# Nanobody substitutions against a thioredoxin family protein

The target is a thioredoxin family protein from Oligoflexus.

Target sequence: MNEIQGSEAFQSKIIATGGSFLLDFWGPSCAPCIDLNRALEALENDYHGKLTFVKINADEEIDIATQYGIRGLPTLILIHKGKIVDRWIGVMAMATLKAKLDKALGALM

Starting nanobody, numbered sequentially along the chain: QVQLVESGGGLVQPGGSLRLSCAASGFTISNNVMSWVRQAPGEGFEWVSSIYPDGRIRDGDSAKGRFTTSRDDAKNTLYLQMSNLQPEDTGVYYCATMRYHRYYGALYSWGQGTQVTVSS

In silico complex, binder last:
Amino acid sequence: MNEIQGSEAFQSKIIATGGSFLLDFWGPSCAPCIDLNRALEALENDYHGKLTFVKINADEEIDIATQYGIRGLPTLILIHKGKIVDRWIGVMAMATLKAKLDKALGALM
Amino acid sequence: QVQLVESGGGLVQPGGSLRLSCAASGFTISNNVMSWVRQAPGEGFEWVSSIYPDGRIRDGDSAKGRFTTSRDDAKNTLYLQMSNLQPEDTGVYYCATMRYHRYYGALYSWGQGTQVTVSS
């Protein structure tokens, strides 16, 4: 799972591309975030060509986290064509995560 | 219980200075990343600066060269010294920190804010 570092990379790789991205806002001191990152890595290949997973360290990318109104960790944000489509806050089981992703991708048609 | 209480805002003329304070209780600020965030009227939130547990400071674009973040660990208080204030600096200034929990993740704790108005 790729990591975004810096506002310039965020703009050029995520916002300007026109693609679909799942943004994973996490922190190294957030144990539930580490567990969610592991679940996302396990799911990543199932969404190849449909949804690109990226992680953003909220302790280091404070301006991006502030811009997106991050109020807690973990937070997942679904981006499509540079716009927020959905947002999920808190821990969730892998089955719940997959159901949310599949539902959100279906709605993008 | 965690509390963050900002103070020191007010009305100043362009070019003026203000010192904002954030008194924290219920946790130790030197163990946390402490941040200043502001909101101009009708705008989104803008990160101003942060100080890390090890004392490292990171400034957003609006703070560079004009604002200085510091903390007093004995008083558990965060400071923002602002100089050469301009009308664009008008807004509500918040003290904020990400509070980590072993089982639940993290929550951002914010104060109620202090108003800074820069006008002639």

Every structure and binding outcome here comes from prediction, and nothing has been measured.

## Design 1

Q: What does A106Y, in the nanobody's CDR3, do to the starting design?

A: The predicted effect is strongly negative. A106 rests against target L73, and their backbones share a hydrogen bond. With tyrosine, the model finds no reliable binding arrangement. Backbone pairing holds chains close together, so there is probably no room for a ring. The starting design remains the running best.

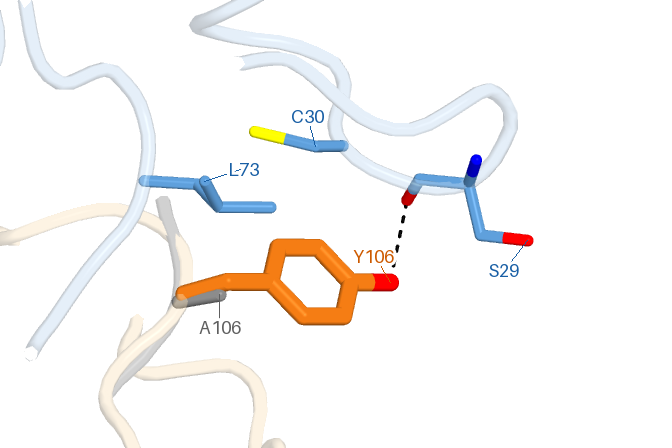
A106Y near target S29, C30 and L73, with the old side chain gray, the new one orange and target residues blue. Only one of the repeated predictions is pictured each time, with dashes for its possible hydrogen bonds; some don't hold up in repeat predictions, and the text doesn't count them.

## Design 2

Q: How does Y103W, also in CDR3, compare with the running best?

A: The two are level by the score. Tyrosine only grazes target P32, and tryptophan does the same. Aromatic rings can stack against proline, but this one seems too peripheral to profit from extra surface. Y103 stays.

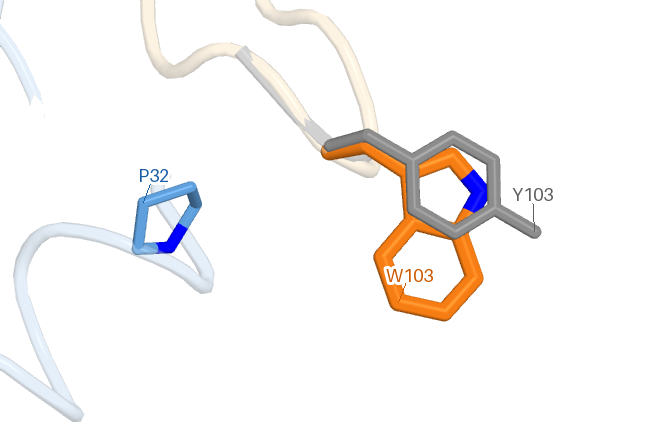
Y103W near target P32.

## Design 3

Q: What happens with R58H in CDR2?

A: The design is predicted to bind worse. R58 hydrogen-bonds to the backbone of target E60, whereas histidine makes no lasting contact. The salt bridge from nanobody R56 to E60 also disappears. Shorter and mostly uncharged, histidine is probably a poor partner for this acidic loop. R58 is retained.

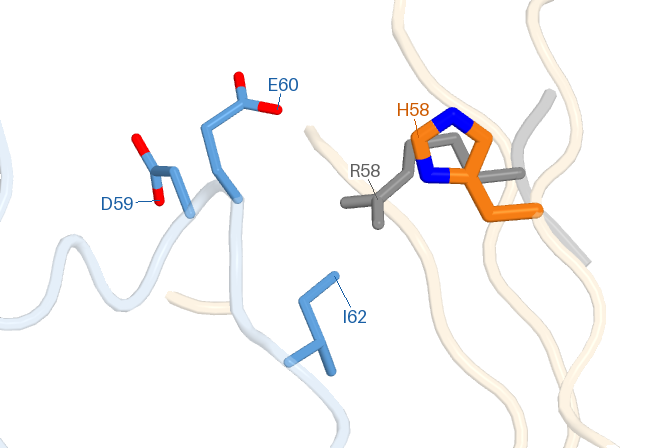
R58H near target D59, E60 and I62.

## Design 4

Q: How does the CDR3 substitution A106I fare?

A: It is computed to be highly unfavorable. Alanine's close fit and backbone hydrogen bond with target L73 give way to a complex that cannot be modelled with confidence. Isoleucine could suit leucine chemically, so bulk is the likelier problem. The running best is unchanged.

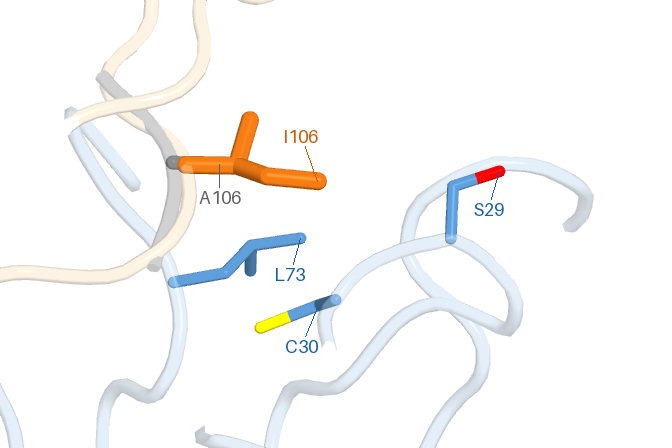
A106I near target S29, C30 and L73.

## Design 5

Q: What follows from G105W, the neighboring position in CDR3?

A: The modelled interaction gets much weaker. Glycine lightly touches target C30, P32 and L73, while tryptophan brushes P32, L73 and P74. Nanobody Y108 gains a hydrogen bond to the backbone of target A58, hinting at a shifted fit. The loop may need glycine's small size or backbone flexibility, though the contacts do not establish this. G105 stays.

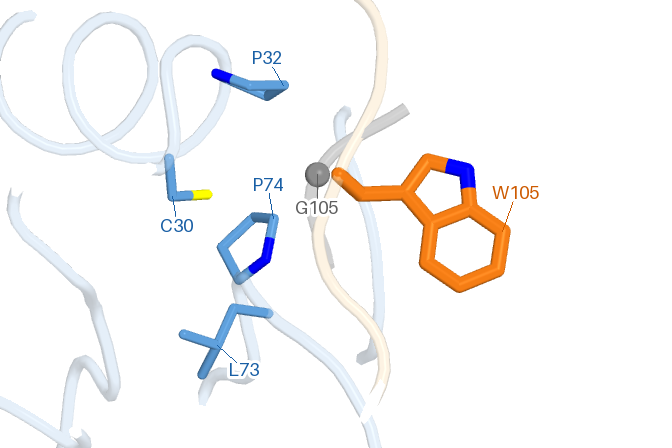
G105W near target C30, P32, L73 and P74.

## Design 6

Q: What is the effect of L107R in CDR3?

A: The design is predicted to bind better. Leucine skims target R71 and G72, and arginine extends that light contact to L73 and I89. No new hydrogen bond or salt bridge explains the gain. A flexible, polar side chain may simply suit a partly exposed position better than leucine does. The L107R design becomes the running best.

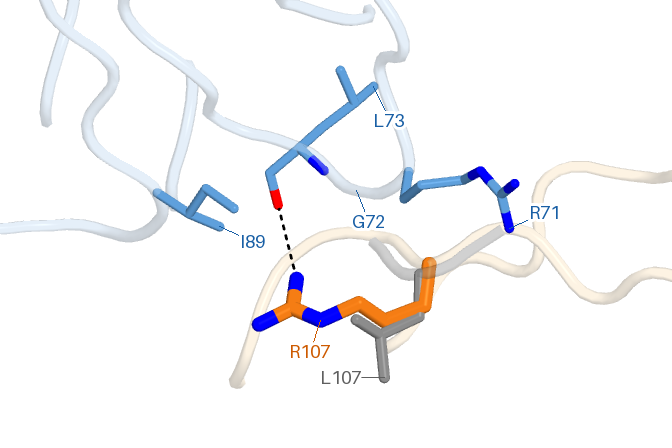
L107R near target R71, G72, L73 and I89.

## Design 7

Q: With R107 in place, what does Y104S in CDR3 do?

A: The predicted effect is neutral. Tyrosine lies loosely against target P32, L73 and P74, and serine reaches only P32. Meanwhile, nanobody Y100 settles against target D59. Either the ring contributes little or the new contact offsets its loss. The substitution is not carried forward.

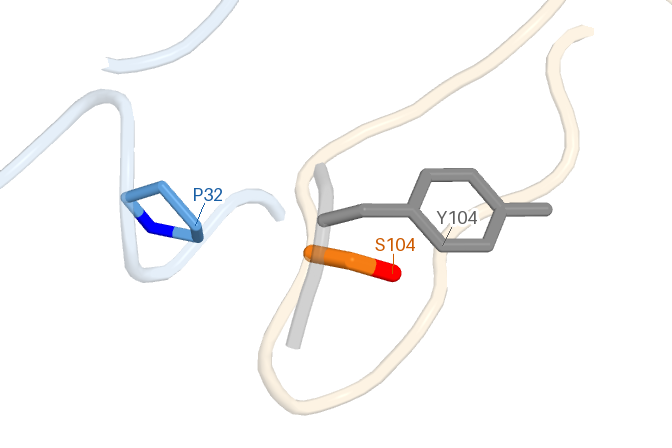
Y104S near target P32.

## Design 8

Q: How does Y100L, in CDR3, compare with the running best?

A: It is far inferior by the score. Y100 lies against target S29 and C30 and hydrogen-bonds to D59. Leucine still meets S29 and C30 but has no group that can form that bond. Losing the hydroxyl, the flat ring or both could account for the drop. Y100 is kept.

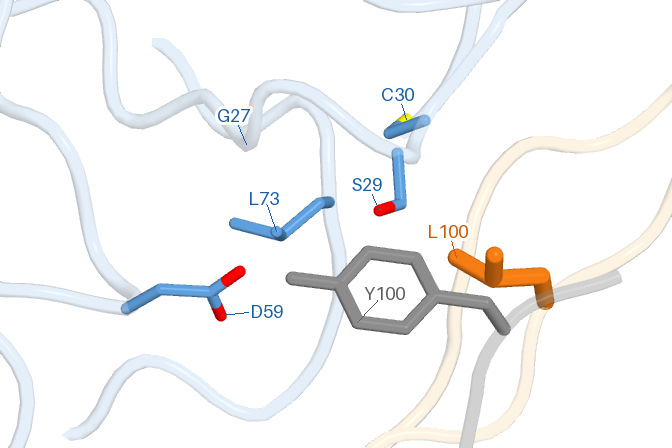
Y100L near target G27, S29, C30, D59 and L73.

## Design 9

Q: What comes of I29V in the nanobody's CDR1?

A: Predicted binding is essentially unchanged. Neither residue has a persistent contact with the target, and removing one carbon away from the interface presumably disturbs little. The running best keeps I29.

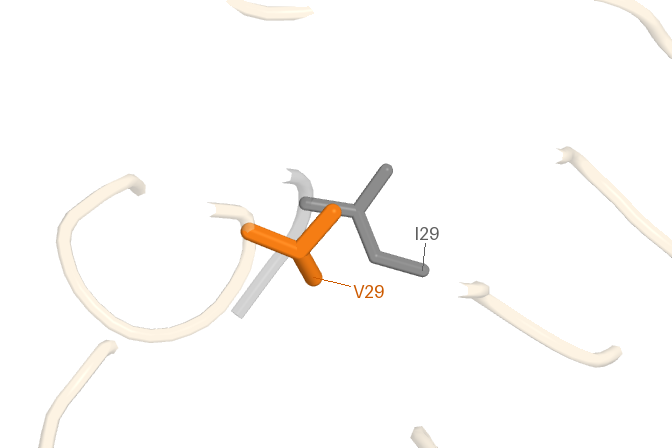
I29V, with no target residue close enough to be drawn.

## Design 10

Q: What does A106V do to the running best?

A: The design is predicted to bind much worse. Alanine nestles against target L73 and pairs with its backbone, but with valine no dependable complex emerges. Tyrosine, isoleucine and valine all give this result, suggesting a space that takes little more than a methyl group. A106 stays.

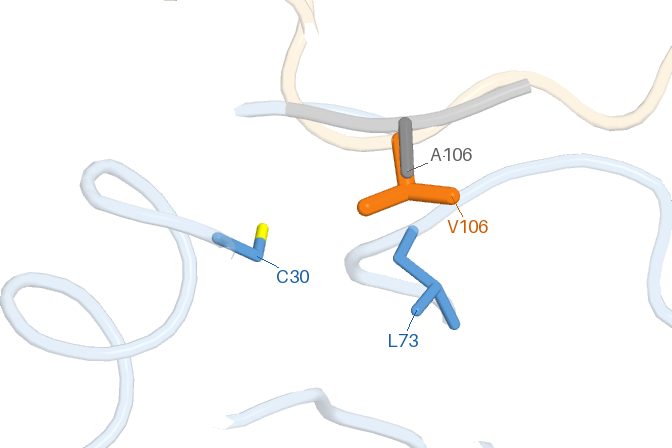
A106V near target C30 and L73.

## Design 11

Q: How does R107K in CDR3 fare?

A: The modelled interaction is about as strong as before. Lysine keeps arginine's faint contacts with target R71 and G72 but loses those with L73 and I89. The extra reach of arginine therefore seems dispensable. R107 remains in the running best.

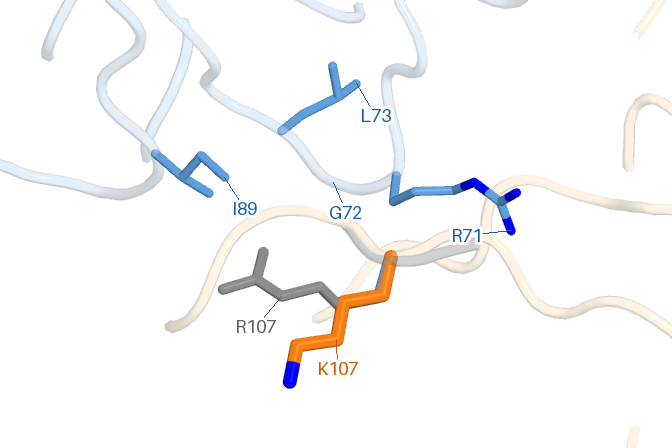
R107K near target R71, G72, L73 and I89.

## Design 12

Q: What about R107Q, which removes the charge at that position?

A: It is computed to make no real difference. Like lysine, glutamine grazes target R71 and G72 without reaching L73 or I89. Positive charge is apparently unnecessary, and what the three comparable residues share is a flexible chain with a polar end. R107 is retained.

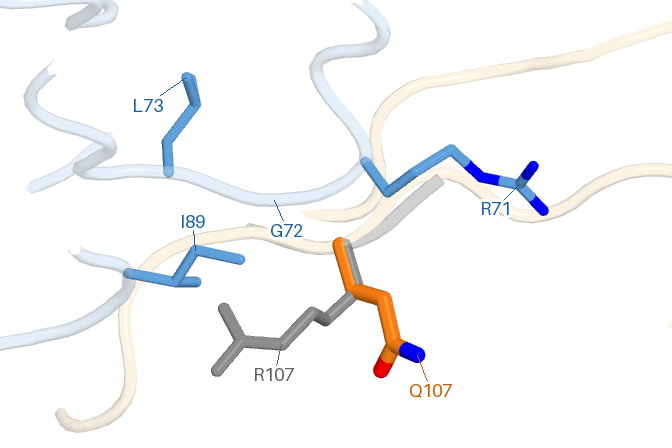
R107Q near target R71, G72, L73 and I89.

## Design 13

Q: What is the result of R58K in CDR2?

A: The predicted effect is positive. Lysine preserves arginine's hydrogen bond to the backbone of target E60 and adds a salt bridge to its side chain. Both residues are cationic, so the gain probably lies in geometry, with lysine's compact tip better placed to make both interactions. The running best now carries L107R and R58K.

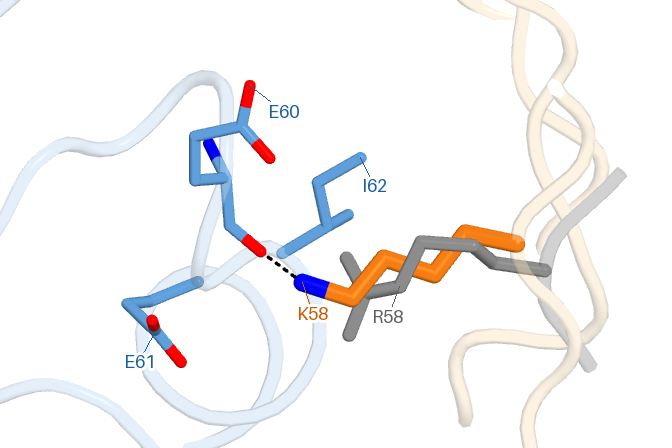
R58K near target E60, E61 and I62.

## Design 14

Q: What does Y100L do now that K58 is present?

A: The modelled interaction again becomes far weaker. Of tyrosine's contacts with target S29, C30 and D59, leucine keeps only the one with S29. Nanobody Y52 also stops resting against target E60. The added salt bridge evidently cannot replace what tyrosine provides, and Y100 stays.

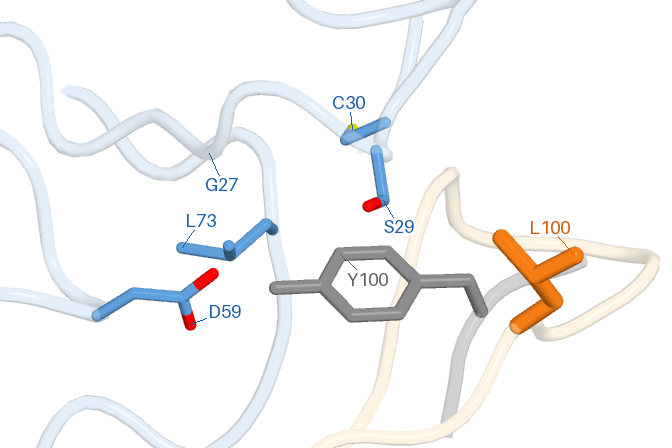
Y100L near target G27, S29, C30, D59 and L73.

## Design 15

Q: How does the CDR2 substitution Y52D turn out?

A: It is computed to be very unfavorable. Y52 hydrogen-bonds to the backbone of target D59 and leans on E60, while aspartate holds no stable contact. Nanobody R56 also loses its salt bridge to E60, and K58 its hydrogen bond to that residue's backbone. A short, negative side chain probably both falls short of this acidic loop and repels it. Y52 is kept.

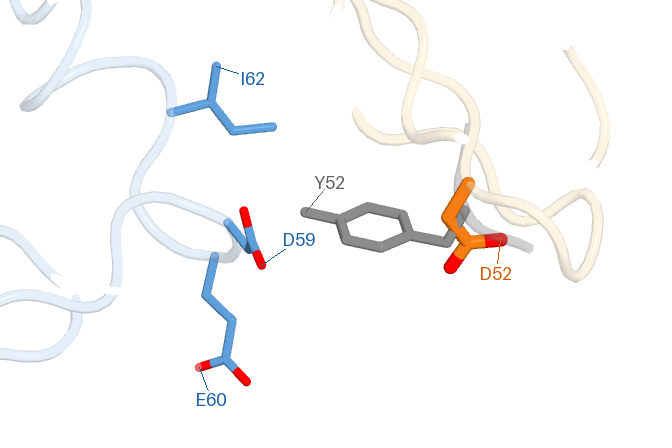
Y52D near target D59, E60 and I62.

## Design 16

Q: How does Y104S in CDR3 fare alongside K58 and R107?

A: It is roughly equal to the running best by the score. Tyrosine brushes target P32, L73, P74 and V91, and serine only the first two. A second neutral result suggests that these glancing hydrophobic contacts add little. Y104 remains.

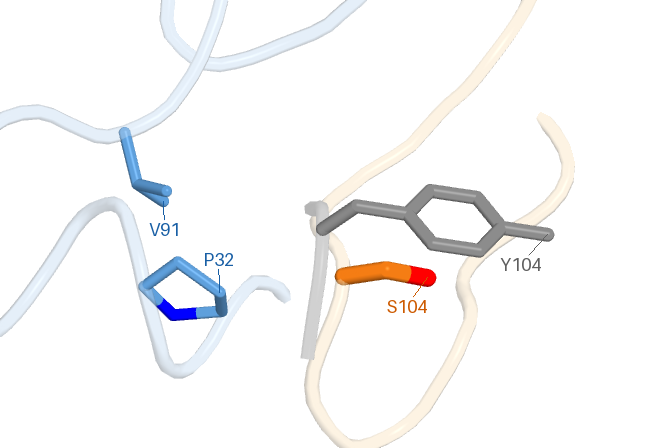
Y104S near target P32 and V91.

## Design 17

Q: What happens when Y100F removes just the hydroxyl from this CDR3 residue?

A: The design is predicted to bind worse. Phenylalanine stays against target S29 and C30, but the hydrogen bond to D59 is gone, as is the contact between nanobody Y52 and target E60. The penalty is smaller than with leucine, which suggests that ring and hydroxyl each contribute. The running best keeps Y100.

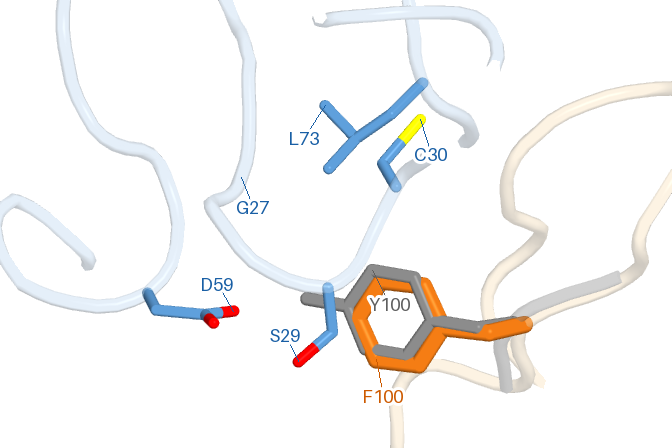
Y100F near target G27, S29, C30, D59 and L73.

## Design 18

Q: What is the effect of R56G in CDR2?

A: The predicted effect is negative. R56 forms a salt bridge with target E60, and glycine makes no consistent contact. Nanobody K58 loses its own salt bridge to E60, and Y52 no longer lies against that residue. The three side chains appear to hold the glutamate together, though glycine may also loosen the loop. R56 stays.

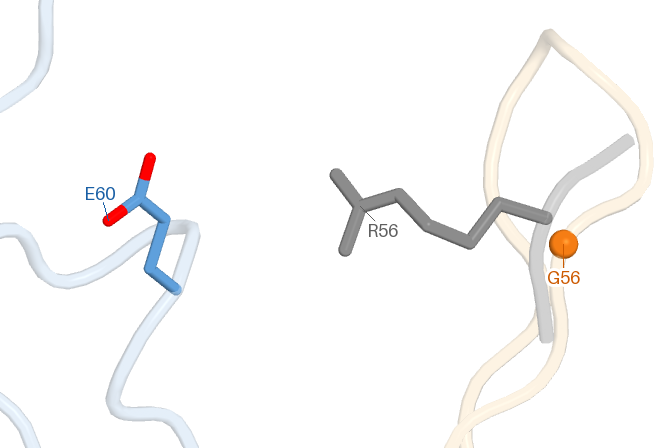
R56G near target E60.

## Design 19

Q: How does Y103H, in CDR3, compare with the running best?

A: It is predicted to bind about equally well. Both rings just touch target P32 and V91. As with tryptophan, the ring's identity seems to matter little at this edge of the interface. Y103 is retained.

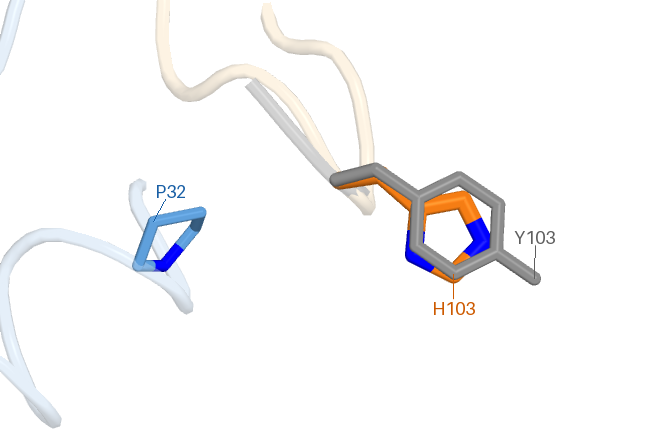
Y103H near target P32.

## The overall best design and what the target favors

The overall best is design 13, carrying L107R and R58K. It is far superior to the start by the score, and its interface is modelled with confidence.

Final sequence: QVQLVESGGGLVQPGGSLRLSCAASGFTISNNVMSWVRQAPGEGFEWVSSIYPDGRIKDGDSAKGRFTTSRDDAKNTLYLQMSNLQPEDTGVYYCATMRYHRYYGARYSWGQGTQVTVSS

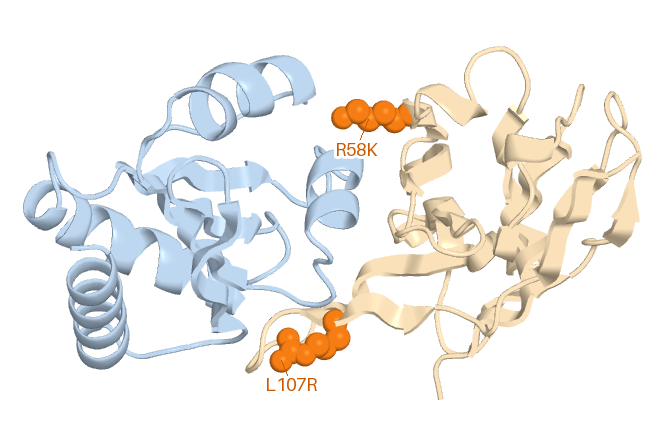
The whole final complex, with the target pale blue, the nanobody pale orange and the side chains that differ from the start shown as orange spheres.

At the target's acidic D59 and E60, the predictions favor hydrogen-bond donors and positive charge. Nanobody Y52 bonds to the D59 backbone, R56 and K58 form salt bridges with E60, and Y100 bonds to D59 while its ring covers S29 and C30. Lysine is preferred to arginine at 58, and arginine to histidine.

Along target R71 to L73, the predictions favor close backbone pairing through nanobody A106 and Y108, with small residues at 105 and 106 and a flexible, polar one at 107. The side chain of Y108 meets target I70 and R71, M98 meets L73, and framework W47 covers I62, D63 and T66. These three nanobody positions are never varied, so their preferences remain open.

Nanobody positions 29, 103 and 104 tolerate the substitutions tried. The predictions argue against enlarging G105 or A106, removing the ring or hydroxyl of Y100, stripping the side chain from R56, or placing an acid at 52 beside the target's acidic loop.